Reading a Binder Against Asgard eS6, One Swap at a Time

We begin with two chains. The target is the small ribosomal subunit protein eS6 from the Asgard group, possibly one domain of it: MKIVINDPKLGKSLQKEVSEEKIRSLIGLKIGETISGTIFEYQGYEFKISGGSDSDGVPMRPDVHGGIRKRLFVSKGPGFKPAKLKRKGIRKKKMIRGNIITEDIAQINLIITKWGKEPIFKVEKKPKEKKSKK
The binder is a minibinder of 94 residues, and it starts as: GSYNAKMVAEHEFEIVDKEKGVIYEVDIDIFKFDYHLRAYIDVWEYELDGDPDEEPLEQRAMEVIVGMNPDPDYEYDIDEAIEEAVEFAREKLQ

A model of the two together, with the target as the first chain:
């Protein structure tokens, strides 16, 4: 089981393996809910659940309720501009998973909403020499 | 903030791979969350000259972040986000 931590200020992501025990505490939560970073040893941080995927990589969708994988015909939204597709006129079923974390989820995507004191990502040293000219 | 994710873009296109003799039909949906854009990508692989009524040879679903910003009201360049999602799909299908 993995978590992916995304830092919107830095534009960086980090994958971390986590124990099954920690994941059980997230079962039943859904996309959009906020959790404390303490569970993953990130004191002072808060994360929002932004998504996840199952063992086959099928992603969770925020607009689909439930905790199971579904194959659904989905309607196109307003402003849809159809491409020239070989299978014109045939609706396709999309593989999607609902917005609730279950035992079948293999990856949980998190986004930082509150930053703690200790950095999660390595801080690159800034270039020391802006003044170096030949 | 809330989990108010909403669809901000839909895009479809095809990729022809003459060496493999297949065509990929790609569907991209982009959702805006409070601090990021996420593209959901579905791909159906078919035989290039096959019967259009047949089932795909393979189907995949994937996702990728195509924008991040700490301002929940940030206005992303949606065309750029689409281009990033398309490039991601092309890379995964090579």
């Amino acid at each position: 089981m993995k978590i992916v931590i995304n830092d919107p200020k830095l534009g960086k992501s980090l994958q971390k393996e986590v124990s099954e025990e920690k994941i059980r505490s997230l079962i039943g939560l859904k996309i959009g809910e906020t959790i404390s970073g303490t569970i993953f040893e990130y004191q002072g941080y808060e994360f929002k659940i932004s998504g996840g995927s199952d063992s086959d990589g099928v992603p969770m969708r925020p607009d689909v309720h439930g905790g199971i994988r579904k194959r659904l015909f989905v309607s196109k939204g307003p402003g849809f501009k159809p491409a020239k597709l070989k299978r014109k006129g045939i609706r396709k079923k999309k593989m999607i998973r609902g917005n609730i974390i279950t035992e079948d989820i293999a990856q949980i995507n998190l986004i930082i909403t509150k930053w703690g004191k200790e950095p999660i990502f390595k801080v690159e040293k800034k270039p020391k020499e802006k003044k170096s000219k030949k | 903030g809330s989990y108010n994710a909403k669809m901000v873009a839909e895009h479809e296109f095809e990729i022809v791979d003459k060496e493999k003799g297949v065509i990929y039909e790609v569907d991209i949906d982009i959702f805006k969350f409070d601090y990021h854009l996420r593209a959901y990508i579905d791909v159906w692989e078919y035989e290039l000259d096959g019967d259009p009524d047949e089932e795909p040879l393979e189907q995949r679903a994937m996702e990728v972040i195509v924008g991040m910003n700490p301002d929940p009201d940030y206005e992303y360049d949606i065309d750029e986000a689409i281009e990033e999602a398309v490039e991601f799909a092309r890379e995964k299908l090579q």

Now look at the site. On the target, a long basic stretch runs from K84 to K94, with K76 and R61 adding more positive charge. Beside it lies a less polar area: P59, M60 and P62, with I31, I111 and P8 further along. The binder answers with four strands. Acids E14, E25, D27 and D29 face the basic stretch, W44 lies against K92 and K94, and Y40, F33 and Y35 cover the less polar area. Structures and outcomes here are all computed; no affinity has been measured. Each trial changes the incumbent, the best design so far, and a swap is kept only if the result is predicted to be better.

Take D27 first, on the binder's strand 2, where it forms salt bridges with the target's K76 and K94. If the D27Y variant were made, would it lose grip on the target?

Prediction: Yes, its grip would loosen, so the incumbent keeps D27. The model gives Y27 no reliable position. A likely reason is charge: tyrosine cannot replace an acid's salt bridges to lysines.

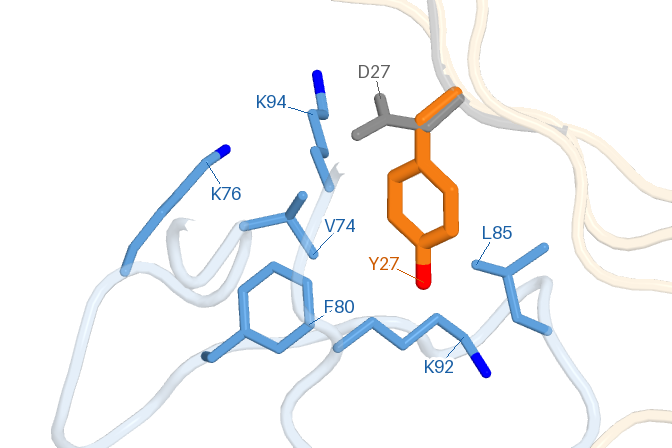
Close-up of D27Y, with the old side chain gray, the new one orange, and target residues including K76, K92 and K94 blue. Here and below, any dashes link polar atoms that lie close in one sampled model; the description keeps to bonds found in a majority of the models.

Next, two swaps together. R38, on strand 3, hydrogen-bonds to the target's S50. E63, on strand 4, rests against P59 and hydrogen-bonds to N109. What happens to binding if we go with R38N/E63L?

Prediction: It improves, by a large margin, and the double variant becomes the incumbent. N38 now hydrogen-bonds to the backbone of S50, while L63 keeps P59 and gives up N109. A nonpolar leucine plausibly suits a proline better than a charged acid does, but the pair was tried together, so neither swap can claim the gain.

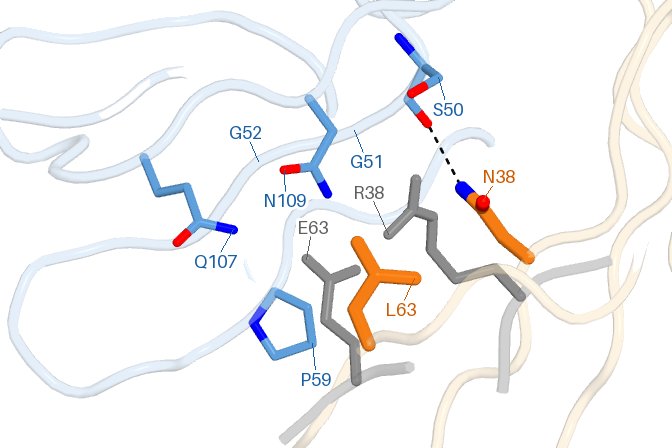
Close-up of R38N/E63L, with target residues S50, P59 and N109 among those drawn.

Another pair. E14, on strand 1, makes only marginal contact with K84 and L85. F33, in a loop, sits against I31 and P62. Can the E14S/F33K variant out-bind the incumbent?

Prediction: No, it falls far short, and both original residues stay. Neither new side chain is placed with confidence. The pair removes an acid near lysines and an aromatic ring from a nonpolar spot, and either loss could matter; the trial cannot separate them.

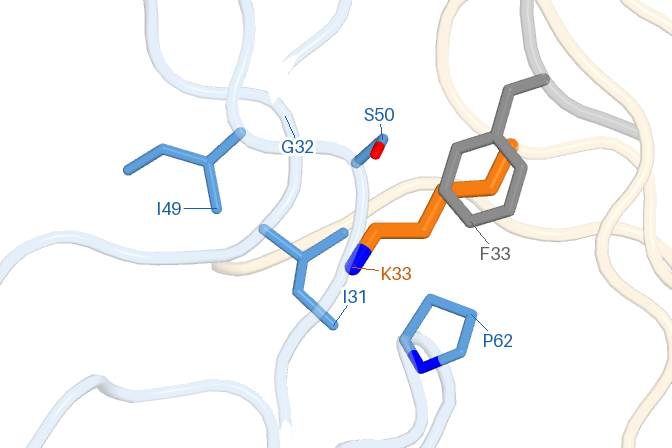
Close-up of F33K, laid onto the earlier design's pose, with target residues I31, S50 and P62 among those drawn.

Now L48, in the loop after strand 3, whose side chain has no lasting contact with the target. If the L48F variant were made, would it lose grip?

Prediction: No, its grip stays the same, and the incumbent is unchanged. F48 finds no lasting contact either, so the extra size probably has nothing to work on.

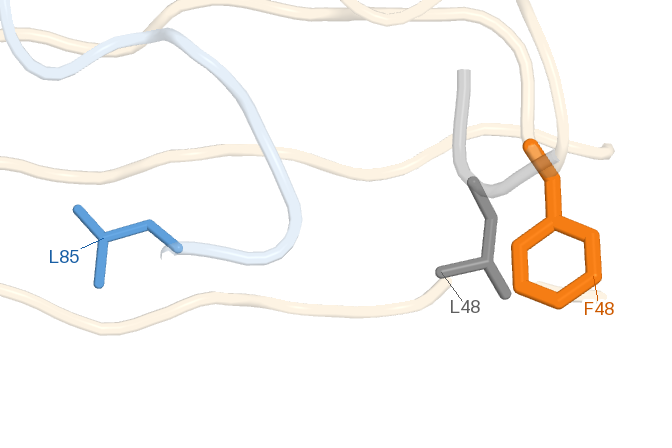
Close-up of L48F near target residue L85.

Back to strand 4, again with two swaps. M62 only brushes P59, while its neighbor L63 rests firmly on it. What happens to binding if we go with M62Y/L63F?

Prediction: Binding gets weaker, so M62 and L63 remain. This is a puzzle, because F63 touches G52 and N109 as well as P59, and Y62 still brushes P59. Elsewhere Y40 loses its contact with M60. The contacts do not settle the matter, nor say which swap is at fault.

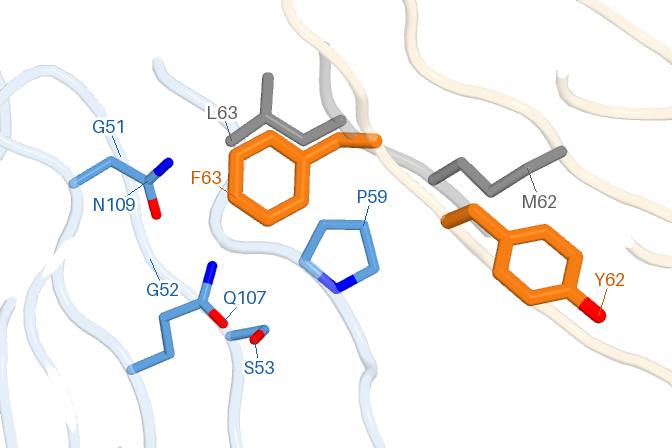
Close-up of M62Y/L63F, with target residues G52, P59 and N109 among those drawn.

D53 sits in a loop at the edge of the interface, lightly touching R87 and K88. Can the D53W variant out-bind the incumbent?

Prediction: No, it ties, and D53 stays. W53 has no lasting contact with the target. The original contact was slight, so there was probably little to lose.

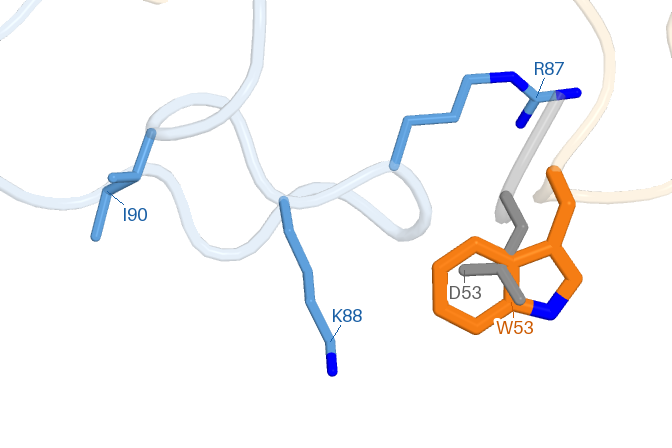
Close-up of D53W, with target residues R87, K88 and I90.

On strand 3, Y46 lies against the target's R87. If the Y46F variant were made, removing only the hydroxyl, would it lose grip?

Prediction: No, its grip stays the same, and the incumbent keeps Y46. F46 still lies against R87, which suggests that the ring matters more here than the hydroxyl.

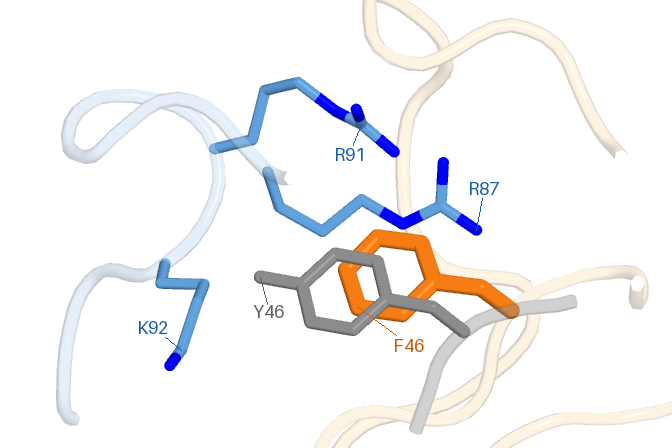
Close-up of Y46F, with target residues R87, R91 and K92.

P70, in a loop near the binder's far end, touches P8 and K9. An acid beside a lysine sounds attractive, so what happens to binding if we go with P70E?

Prediction: Binding gets weaker, and P70 stays. E70 keeps K9 but loses P8. D27 even regains its salt bridge with K94, without rescuing the result. Perhaps the lost nonpolar contact with P8 costs more than the new charge returns.

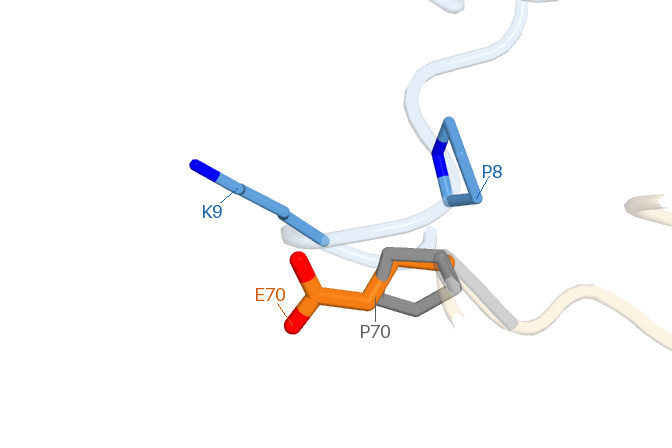
Close-up of P70E, with target residues P8 and K9.

H36, on strand 3, rests on S50 and I111. Can the H36Y variant out-bind the incumbent?

Prediction: No, it falls short, and H36 stays. Yet Y36 keeps both neighbors and adds a hydrogen bond to the backbone of S50. The listed contacts do not explain the drop.

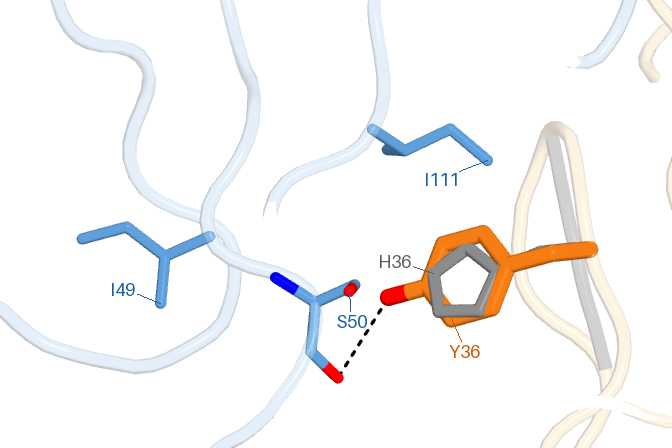
Close-up of H36Y, with target residues I49, S50 and I111.

P52, in a loop, lies against R87, and its own backbone hydrogen-bonds to that residue. If the P52L variant were made, would it lose grip?

Prediction: No, its grip stays the same, and P52 remains. This happens even though L52 only grazes K86, R87 and K88 and the backbone hydrogen bond is gone. The inference is that this edge contact contributes little.

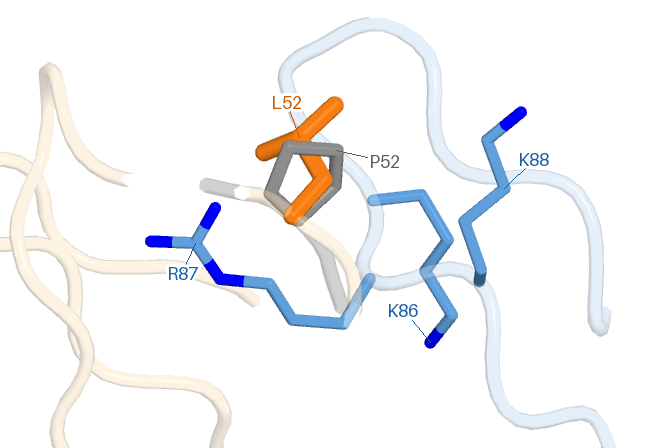
Close-up of P52L, with target residues K86, R87 and K88.

We return to E14 on strand 1, this time alone, with its light contact to K84 and L85. What happens to binding if we go with E14H?

Prediction: Binding gets weaker, so E14 stays. H14 grazes only K84, and Y46 loses its contact with R87, although E12 gains F80. Losing a negative charge beside a lysine is a plausible cause.

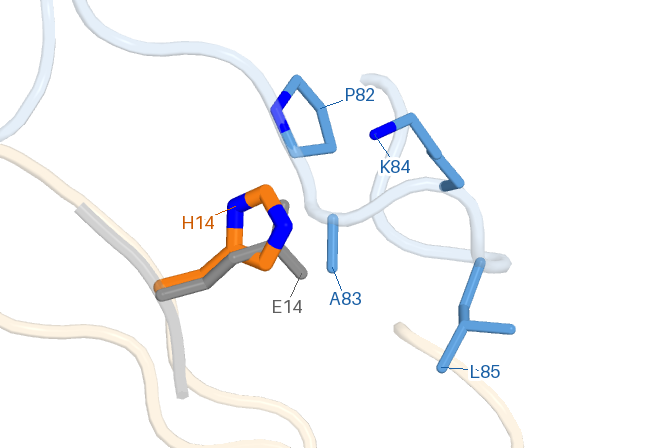
Close-up of E14H, with target residues P82, A83, K84 and L85.

W44, on strand 3, spreads over K92, K93 and K94. Would an acid do better among three lysines? Can the W44E variant out-bind the incumbent?

Prediction: No, it falls far short, and W44 stays. E44 makes only slight contact with R71 and K93. D27 gains a salt bridge with K94 while D42 loses one. The likely loss is the broad aromatic surface, which a smaller acid does not replace.

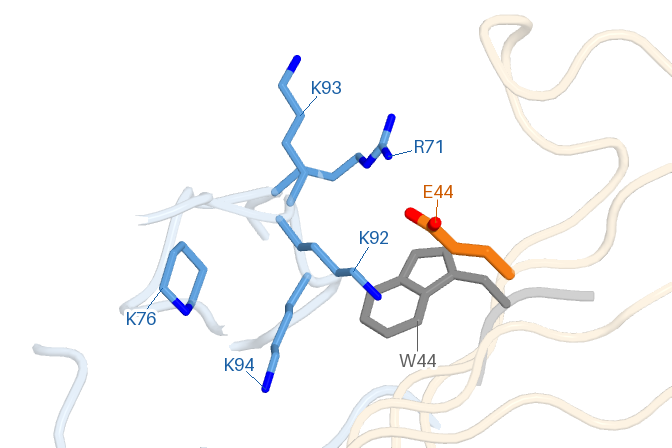
Close-up of W44E, with target residues R71, K92, K93 and K94 among those drawn.

E10, on strand 1, touched K76 and G77 in the starting design but has no lasting contact in the incumbent. If the E10Q variant were made, would it lose grip?

Prediction: No, its grip would tighten, and E10Q joins the incumbent. Q10 hydrogen-bonds to the backbone of S75 and G77 and rests on K76 and F80, while its own backbone pairs with that of K81. E12 also reaches F80. A neutral, polar amide seems to suit this stretch of exposed backbone.

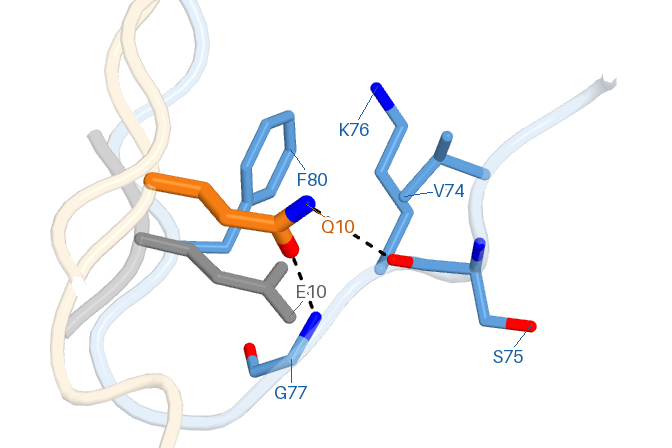
Close-up of E10Q, with target residues S75, K76, G77 and F80 among those drawn.

Also on strand 1, V8 lightly touches P78. What happens to binding if we go with V8T?

Prediction: Nothing really; it is roughly unchanged, and V8 stays. T8 touches P78 just as lightly. Elsewhere E12 gains P82 and E25 loses its hydrogen bond to the backbone of R87. The two side chains are similar in size, and the contact is slight either way.

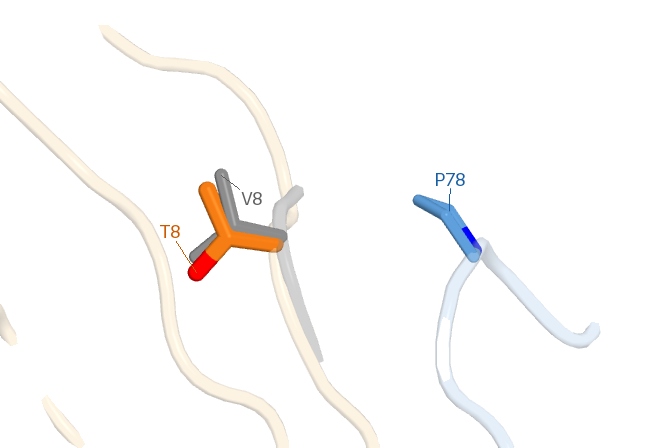
Close-up of V8T near target residue P78.

Consider L63 again, resting on P59. Can the L63T variant out-bind the incumbent?

Prediction: No, it falls short, and L63 stays. T63 still meets P59, but N38 loses its hydrogen bond to S50, Y40 loses M60 and M68 loses N6. A smaller, more polar side chain probably fills this nonpolar spot less well.

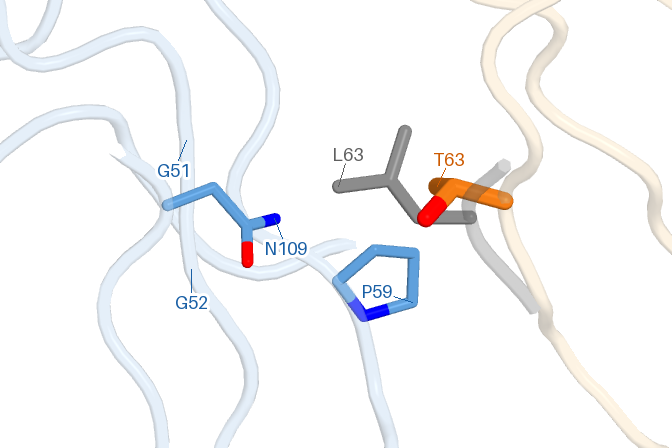
Close-up of L63T, with target residues G51, G52, P59 and N109.

And H36 again, still on S50 and I111. If the H36I variant were made, would it lose grip?

Prediction: Yes, its grip would loosen greatly, so H36 stays. I36 keeps I111 but drops S50. Contacts at Y3, D29 and F31 thin out too. The loss of S50 may contribute, but H36Y kept that contact and still fell, so it cannot be the whole story.

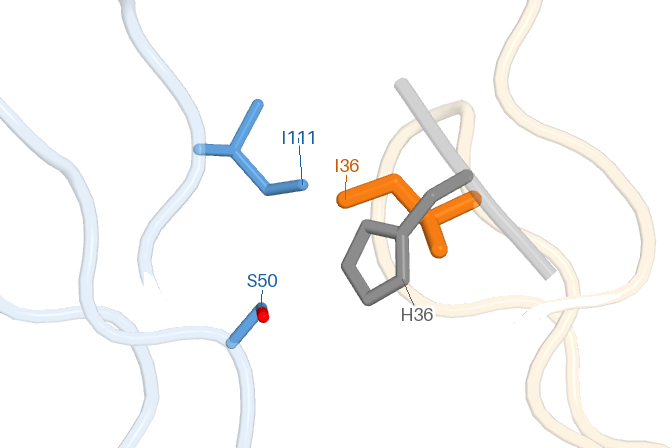
Close-up of H36I, with target residues S50 and I111.

Now a reversal with a companion. Q10 holds the S75 to G77 backbone and touches K76 and F80; I65, on strand 4, touches N6. What happens to binding if we go with Q10E/I65M?

Prediction: Binding gets weaker, and Q10 and I65 stay. E10 only brushes K76, while M65 still touches N6. E12 loses F80 and E14 loses L85. The missing hydrogen bonds at position 10 are a reasonable suspect, but with two swaps the blame stays shared.

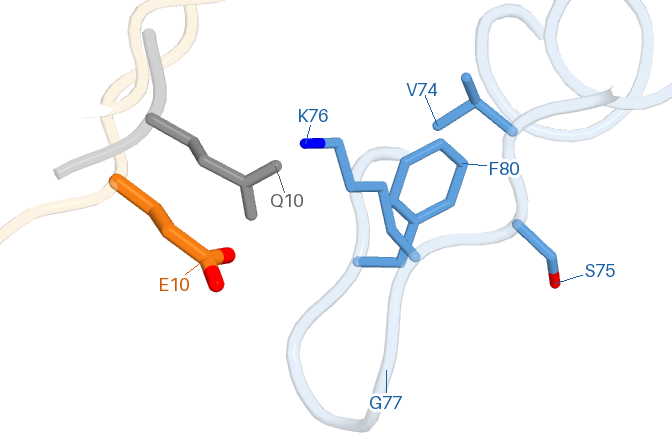
Close-up of Q10E, with target residues S75, K76, G77 and F80 among those drawn.

Finally F31, on strand 2, which lies against R61, P62 and D63. Can the F31Y variant out-bind the incumbent?

Prediction: Yes, it can, and F31Y is carried forward. Y31 hydrogen-bonds to R61 and D63 while still resting on P62 and D63. D42 gains a salt bridge with R61, though I23 loses K86. The added hydroxyl probably helps by giving two charged neighbors a polar partner while the ring remains.

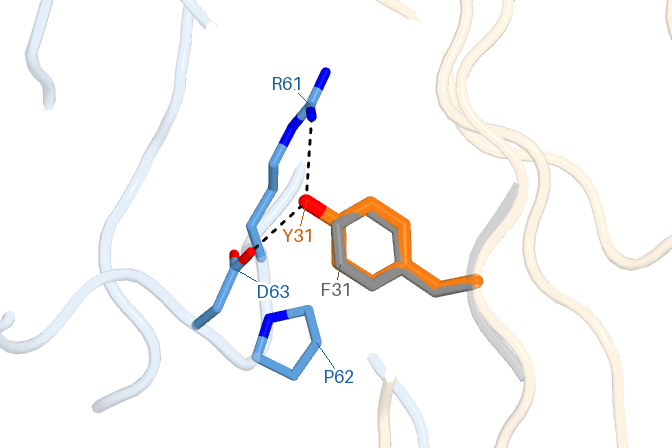
Close-up of F31Y, with target residues R61, P62 and D63.

That last variant is the overall best, predicted to be far better than the start. It carries R38N, E63L, E10Q and F31Y: GSYNAKMVAQHEFEIVDKEKGVIYEVDIDIYKFDYHLNAYIDVWEYELDGDPDEEPLEQRAMLVIVGMNPDPDYEYDIDEAIEEAVEFAREKLQ

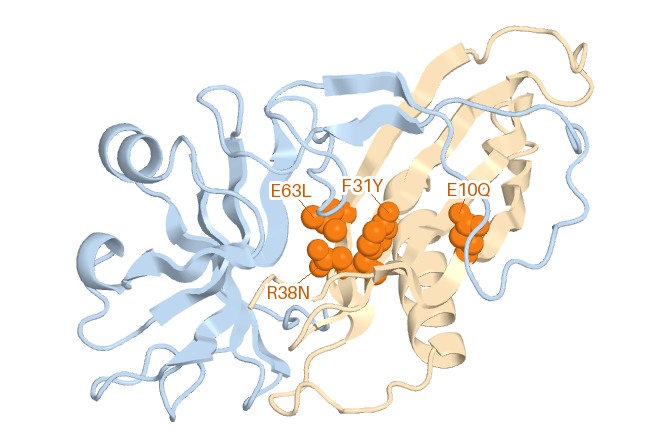
The whole final complex, with the target pale blue, the binder pale orange, and the side chains that differ from the start shown as orange spheres.

So what does this target want from a binder? The predictions favor matching each part of the site separately. Facing the basic stretch, keep acids at 27 and 14: D27Y and E14H both weaken the modelled interface, and E14S/F33K agrees without isolating either position. But charge is not a universal answer. Position 44 wants tryptophan's broad ring across K92 to K94, and glutamate there is costly.

At position 10, a neutral amide that can reach the backbone of S75 and G77 is favored over an acid. At 31, tyrosine is favored over phenylalanine, because it adds polar contacts to R61 and D63 without giving up the ring.

Against P59, leucine at 63 is the best choice tried. Threonine is weaker; phenylalanine was tried only alongside M62Y, and glutamate was replaced only alongside R38N, so those comparisons stay tentative. Asparagine at 38 shares that doubt. Keep proline at 70, near P8, rather than glutamate. Keep histidine at 36, where both tyrosine and isoleucine do worse for reasons the contacts leave partly open.

The edge is more forgiving: V8T, Y46F, L48F, P52L and D53W all leave predicted binding about the same. Avoid spending effort on bulk that finds no partner, avoid removing acids that face lysines, and avoid assuming that more contacts must mean a better binder. H36Y and M62Y/L63F both gain contacts at the changed positions, and both are predicted to be weaker.